# Nanobody mutations against a Roadblock/LAMTOR2 domain-containing protein

A phenylalanine on a helical face of the target, a Roadblock/LAMTOR2 domain-containing protein, lay at the centre of this site. All three CDRs of the starting nanobody (VHH) converged on it, along with part of the framework.

Target sequence: MEYERTNILDRIFSMSSAVRYAAIYRNGELTSRQRDNVGGASSSESDKYEELFVNPALLTLIRQRGNLDCGGAHSLVVRYGNFYQLVVDLPGGHVSVCFELGSNPLDYADAVRAIFDED

Starting binder: QVQLVESGGGSVQAGGSLRLSCAASGQTFSIVTAGWFRQAPGKEREGVAALDADRGNTYYADSVKGRFTVSLDNAKNTVYLQMNSLKPEDTALYYCAAIVLLLSGGLILGIDQYWGQGTQVTVSA

Co-folded model of the target and the binder:
Amino acid sequence: MEYERTNILDRIFSMSSAVRYAAIYRNGELTSRQRDNVGGASSSESDKYEELFVNPALLTLIRQRGNLDCGGAHSLVVRYGNFYQLVVDLPGGHVSVCFELGSNPLDYADAVRAIFDED
Amino acid sequence: QVQLVESGGGSVQAGGSLRLSCAASGQTFSIVTAGWFRQAPGKEREGVAALDADRGNTYYADSVKGRFTVSLDNAKNTVYLQMNSLKPEDTALYYCAAIVLLLSGGLILGIDQYWGQGTQVTVSA
Repeated sequence: MEYERTNILDRIFSMSSAVRYAAIYRNGELTSRQRDNVGGASSSESDKYEELFVNPALLTLIRQRGNLDCGGAHSLVVRYGNFYQLVVDLPGGHVSVCFELGSNPLDYADAVRAIFDED
Repeated sequence: QVQLVESGGGSVQAGGSLRLSCAASGQTFSIVTAGWFRQAPGKEREGVAALDADRGNTYYADSVKGRFTVSLDNAKNTVYLQMNSLKPEDTALYYCAAIVLLLSGGLILGIDQYWGQGTQVTVSA
């Protein structure tokens, strides 16, 4: 539901003023939000490609590796030139959160995942 | 390495249907994500439909929801786009894209993305 995802995105953006973008791709639905006036912003179509193609493929790779003998996959962090991206594996998809440089995305990985543990 | 070849494009009147195919071939691989983009003259390329083969997620742009269906036949390594109730606004060059795991002897040799050359869809009023 769009209202439910709006509430989730509000919670993610409230975690830190360093959050610049968040997206939820789960159960066949992609919802995203970008903070106004971010520097070095990527385009909406490249963000869509990231969430539909790139992040699911990266998660597939680390899930396959992790299931072998590392306890599965939880999340990954990518340092891009302009920002960090935290991608957290979820049942039925993933959530991604981009942070301004100077923030540590690992401080938020468990908190982000915990949002989706609530029923 | 891996090559994607689209087919099934053509001309159709509004309200008609077309089925696009995107056949992947080459060294041993497994398709991880795949989908379709389109570009009309003078417009930016836009994502139309996508699927995540591992999770089973499918995505559709709002402009095509309920009319288009993306699917993957793993046995044929072919991605399809069923396009129903076509409109003149659907006229565009349609590209297939996929991210694959390259495999040998059960080992992952790499991960890479591939694009097809495109197939034209023209919908007349």

The structures and binding effects described here were all computed, and only experiments could confirm them. Numbering runs sequentially along each chain, without an antibody scheme.

That phenylalanine was F53, flanked on the target by Y49, L52, P56 and A57. The binder's CDR3 extended toward target L61, while CDR2 spread across a more polar rim that included target Y25, R63 and D89. Each variant was compared with the parent sequence, meaning the best design up to that point.

## I111L and Q113E

With I111L and Q113E together in CDR3, the variant ranked better than the starting binder. Leucine kept the isoleucine's contact with target A57 and also reached L61. Glutamate preserved the hydrogen bond to target Y49, though it no longer packed against that residue. Wider hydrophobic coverage may have helped, but neither mutation was tested alone. Both were carried forward.

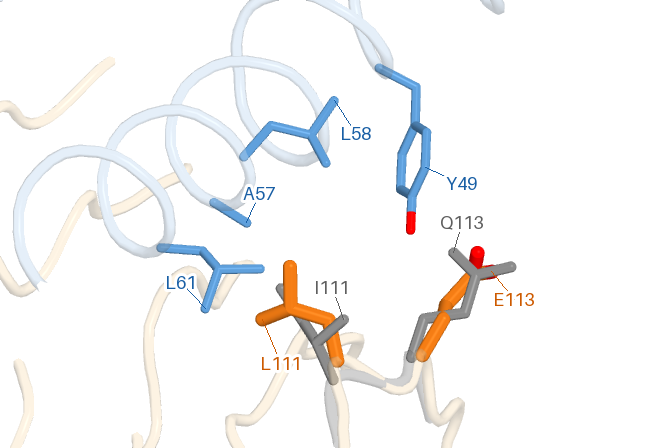
I111L and Q113E, with old side chains gray, new ones orange, and target Y49, A57, L58 and L61 blue. In every panel, a dashed line is a polar contact in that particular model; the text counts only contacts that most of the models share.

## I108L

The CDR3 mutation I108L left computed binding about level. Either isomer rested against target L61, so moving the branch point apparently mattered little. The parent sequence kept I108.

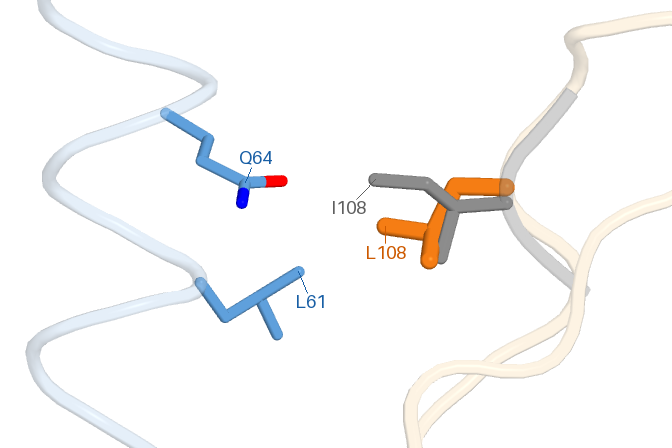
I108L beside target L61 and Q64.

## Y59S

Y59S, in CDR2, ranked about the same as the parent sequence and was not adopted. Tyrosine had lain against target Y25, L30, K48 and L52 and hydrogen-bonded to K48. Serine retained the L52 contact and bonded instead to target Y25 and the G28 backbone. These new polar contacts may have offset the missing ring and some contacts lost elsewhere in CDR2.

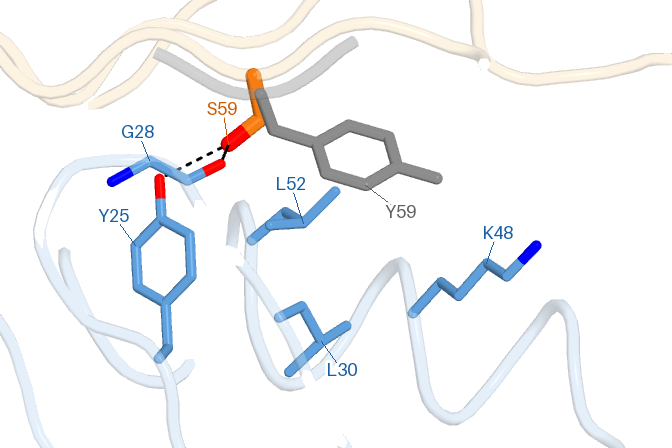
Y59S among target Y25, G28, L30, K48 and L52.

## T33A

In CDR1, T33A made no appreciable difference to the ranking. Alanine still touched target F53 but gave up threonine's hydrogen bond to the F53 backbone and its packing on P56. A new bond from binder N57 to the target Y25 backbone perhaps compensated. T33 stayed.

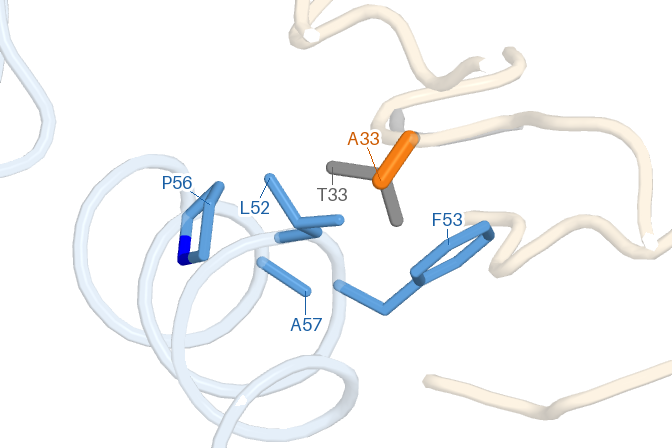
T33A facing target L52, F53, P56 and A57.

## N57M

The modelled interface improved with N57M in CDR2. Asparagine had hydrogen-bonded to the target backbone at N27, G28 and G92. Methionine surrendered those bonds and lay along target Y25, R26, N27 and G28, where a flexible nonpolar chain plausibly cost less to remove from water. Hydrogen bonds also appeared from binder G47 to target K48 and from binder R55 to the target G93 backbone. M57 joined the parent sequence.

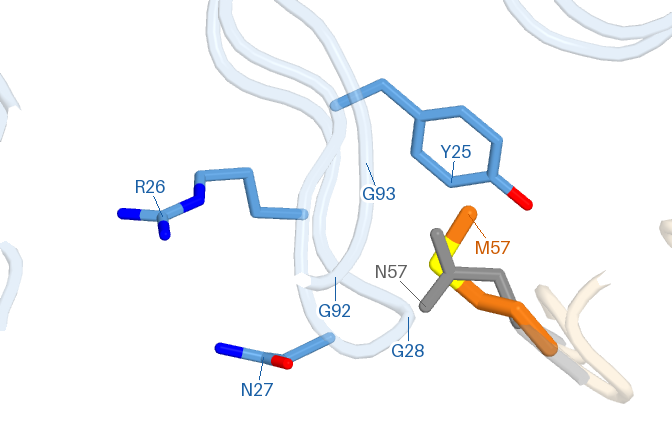
N57M with target Y25, R26, N27, G28, G92 and G93.

## R55Y

R55Y, in CDR2, scored below the parent sequence. Arginine had formed a salt bridge with target D89 and bonded to the L90 and G93 backbones, despite the nearby positive charge of target R63. Tyrosine packed on R63 and kept the L90 bond, but lost the bridge and the G93 bond, while binder D54 slipped off target T60. Together these losses probably outweighed the relief from repulsion.

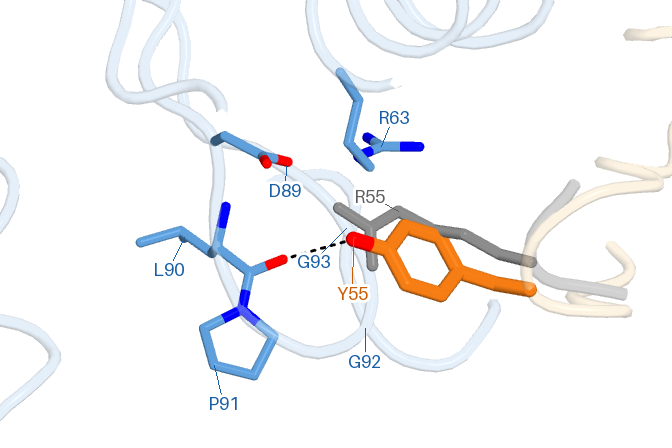
R55Y near target R63 and D89 through G93.

## R55Q and Y59N

Pairing R55Q with Y59N in CDR2 left the ranking essentially unchanged, and neither was retained. Glutamine merely packed against target R63, while asparagine touched target Y25 and L52 and bonded to the G28 backbone, much as serine had. The salt bridge to target D89 therefore seemed dispensable in this setting, although one mutation could have masked the other.

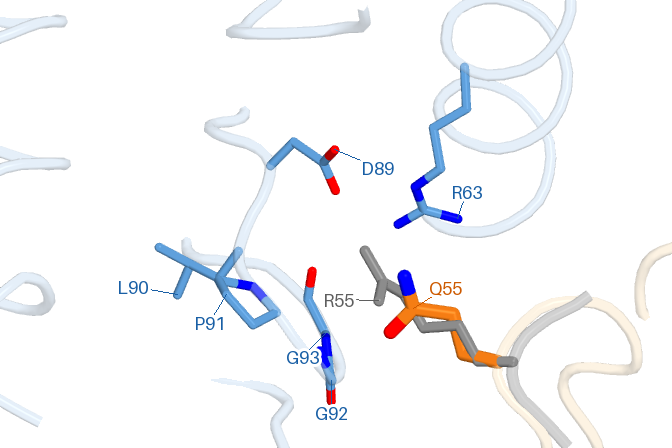
R55Q with target R63 and D89 through G93.

## D52E and D54Y

Computed binding went down when CDR2 carried D52E and D54Y. Glutamate at 52, like aspartate, only grazed target P56 and T60. Tyrosine at 54 stayed against T60 but could not replace the salt bridge to target R63, and binder R55 lost its hold on target G92 and G93. The missing charge pair was a likely contributor, though it was not isolated.

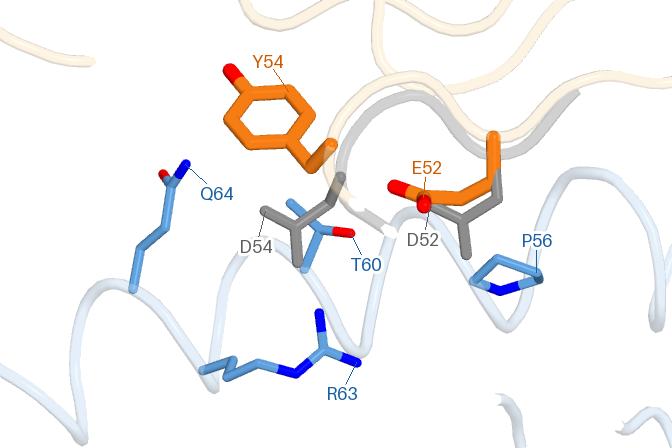
D52E and D54Y opposite target P56, T60, R63 and Q64.

## A97W

A97W, at the base of CDR3, ranked far worse. Alanine had just brushed target F53, whereas tryptophan leaned on Y49, and binder G47 and Y59 both lost their interactions with target K48. The indole was probably too large to fit without disturbing its surroundings.

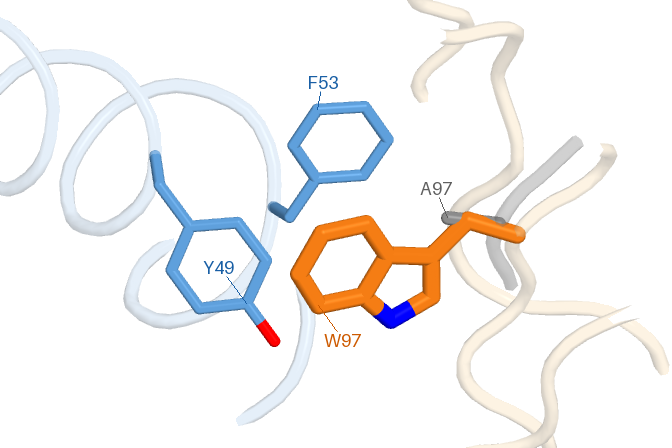
A97W next to target Y49 and F53.

## Y59L

With Y59L in CDR2, the modelled interface deteriorated sharply. The binder could not be placed reliably, so nothing could be said about what replaced tyrosine's contacts with target Y25, L30, K48 and L52. Since serine was tolerated, as was asparagine in a pair, the position may have preferred a polar group.

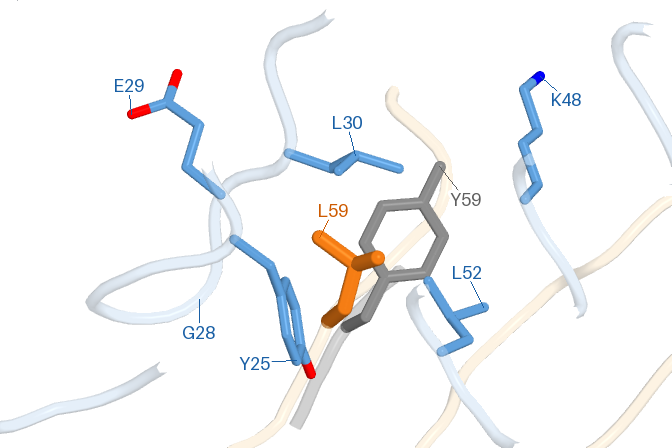
The Y59L site with target Y25, G28, E29, L30, K48 and L52.

## D54A and Y59L

The CDR2 combination of D54A and Y59L scored far below the parent sequence, again without a trustworthy model of the complex. It removed the groups that had bonded to target R63 and K48. Y59L alone had already caused a large drop, so the effect of D54A remained unknown.

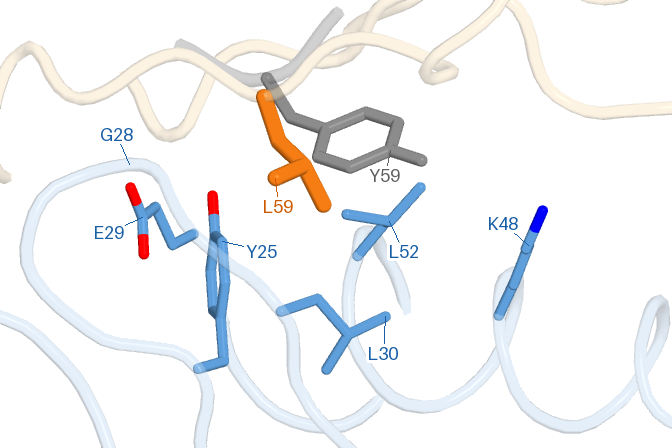
Y59L in the double variant, with target Y25, G28, E29, L30, K48 and L52.

## R55Y and A97Y

A variant combining R55Y in CDR2 with A97Y in CDR3 ranked worse. Binder Y55 made a hydrogen bond to target D89 in place of the salt bridge. Binder Y97 bonded to target Y49 and packed against Y49 and F53, far more than alanine had managed, but contacts with target E29, K48 and T60 disappeared elsewhere. R55Y had also ranked worse alone, so A97Y could not be blamed separately.

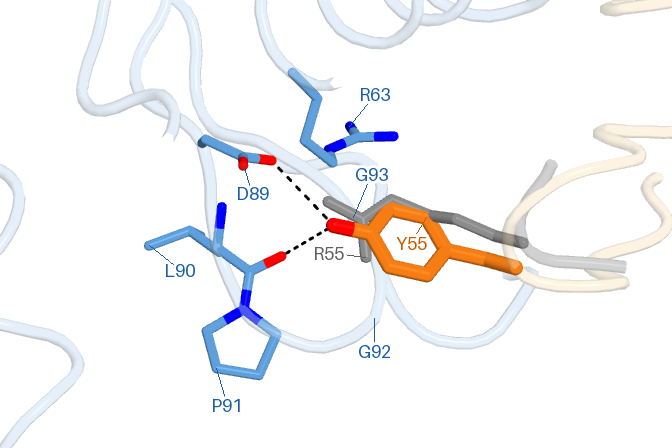
R55Y in the double variant, beside target R63 and D89 through G93.

## D54N and R55E

The adjacent CDR2 mutations D54N and R55E lowered computed binding. Asparagine hydrogen-bonded to target T60, and glutamate took over the salt bridge to target R63. Nothing replaced arginine's contacts with target D89, L90, G92 and G93, which suggested that satisfying R63 was not enough by itself.

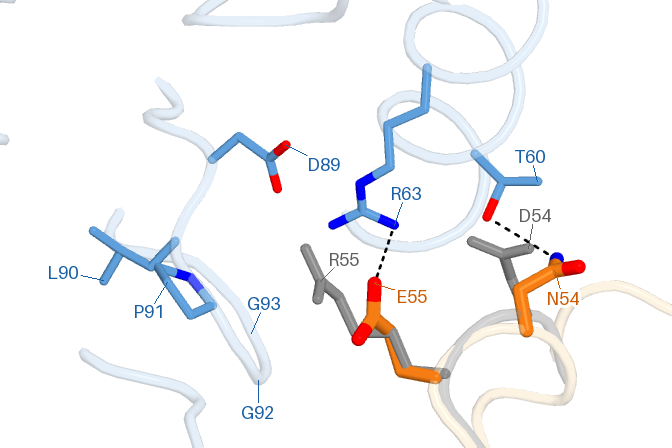
D54N and R55E with target T60, R63 and D89 through G93.

## G35S

The modelled interface deteriorated with G35S in CDR1. Glycine had scarcely reached target F53. Serine packed against it, but binder F37 and A50 lost contact with that residue. Even a small side chain here seemed to intrude on the space around the ring.

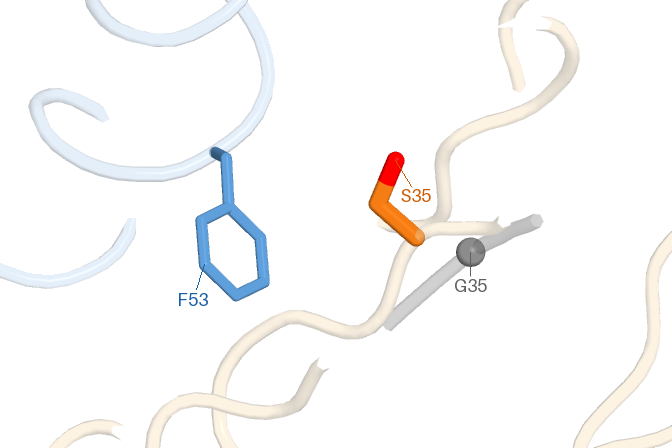
G35S beside target F53.

## D52F

Computed binding fell steeply with D52F in CDR2. Aspartate had sat at the edge of contact with target P56 and T60, and the phenylalanine variant gave no dependable arrangement of the two proteins. Crowding against the helix was plausible, but there were no contacts to confirm it.

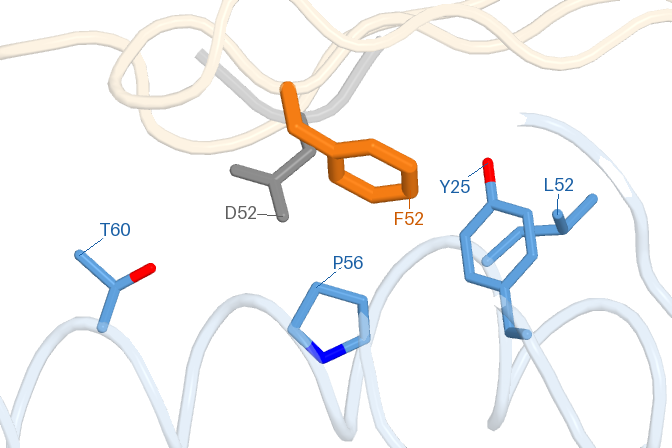
The D52F site with target Y25, L52, P56 and T60.

## A97I

A97I, in CDR3, scored on a par with the parent sequence. Isoleucine packed against target Y49 and F53, going beyond alanine's faint touch on F53. There appeared to be room for moderate bulk but no reward for it, and alanine remained.

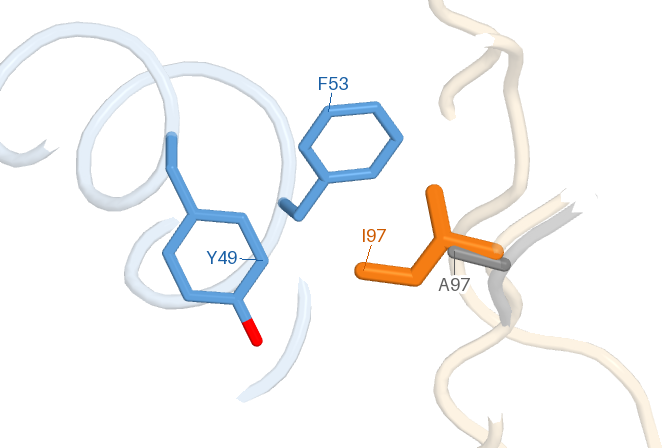
A97I alongside target Y49 and F53.

## L111M

The ranking held steady with L111M in CDR3. Methionine kept leucine's contact with target A57 and dropped the one with L58, suggesting some latitude in nonpolar shape. Leucine was retained.

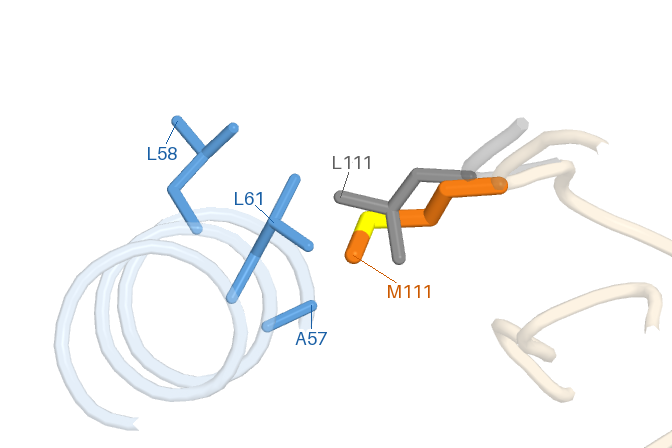
L111M near target A57, L58 and L61.

## A50Y

A50Y, in CDR2, scored above the parent sequence and was kept. Tyrosine preserved alanine's contacts with target L52 and F53 and extended to K48, whose long aliphatic stem can support an aromatic ring. Binder E113 also gained contact with target F53.

The added packing apparently outweighed several costs. Binder F37 left target F53, binder M57 left target G28, binder Y59 lost its hydrogen bond to target K48, and binder E46 approached the similarly charged target E45.

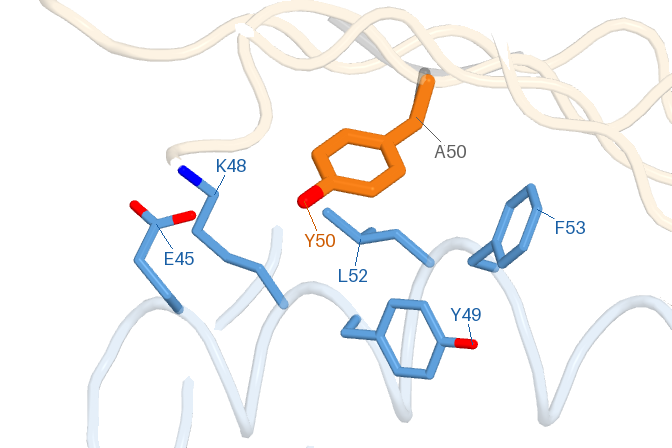
A50Y among target E45, K48, Y49, L52 and F53.

## The resulting design

The best design carried A50Y, N57M, I111L and Q113E. It ranked far better than the starting binder, and its interface was predicted with confidence.

Final binder: QVQLVESGGGSVQAGGSLRLSCAASGQTFSIVTAGWFRQAPGKEREGVAYLDADRGMTYYADSVKGRFTVSLDNAKNTVYLQMNSLKPEDTALYYCAAIVLLLSGGLILGLDEYWGQGTQVTVSA

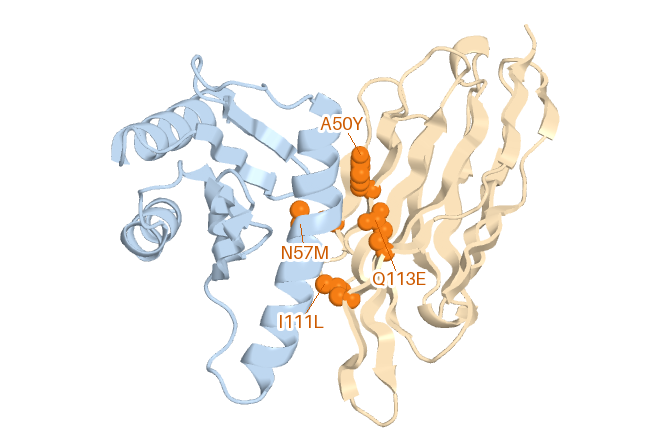
The final complex, with the target pale blue, the binder pale orange and the mutated side chains as orange spheres.

## What this target wanted from a binder

The predictions favored a largely nonpolar cover over target L52, F53 and A57, supplied by binder V32, T33, Y50, A97, I99 and L111. The gains traceable to single mutations came from tyrosine at binder position 50 and methionine at 57, both of which extended packing. L111 and E113 were favored as a pair.

At the rim, the models supported keeping binder D54 opposite target R63 and binder R55 toward target D89, although glutamine at 55 was tolerated alongside Y59N. Binder position 59 accepted side chains with a polar group, even though no particular hydrogen bond there proved essential.

The predictions argued against leucine at binder position 59, tyrosine at 55, phenylalanine at 52, tryptophan at 97 and even serine in place of G35. Extra bulk was favored only at particular sites, and a new contact had to be weighed against what its neighbors lost.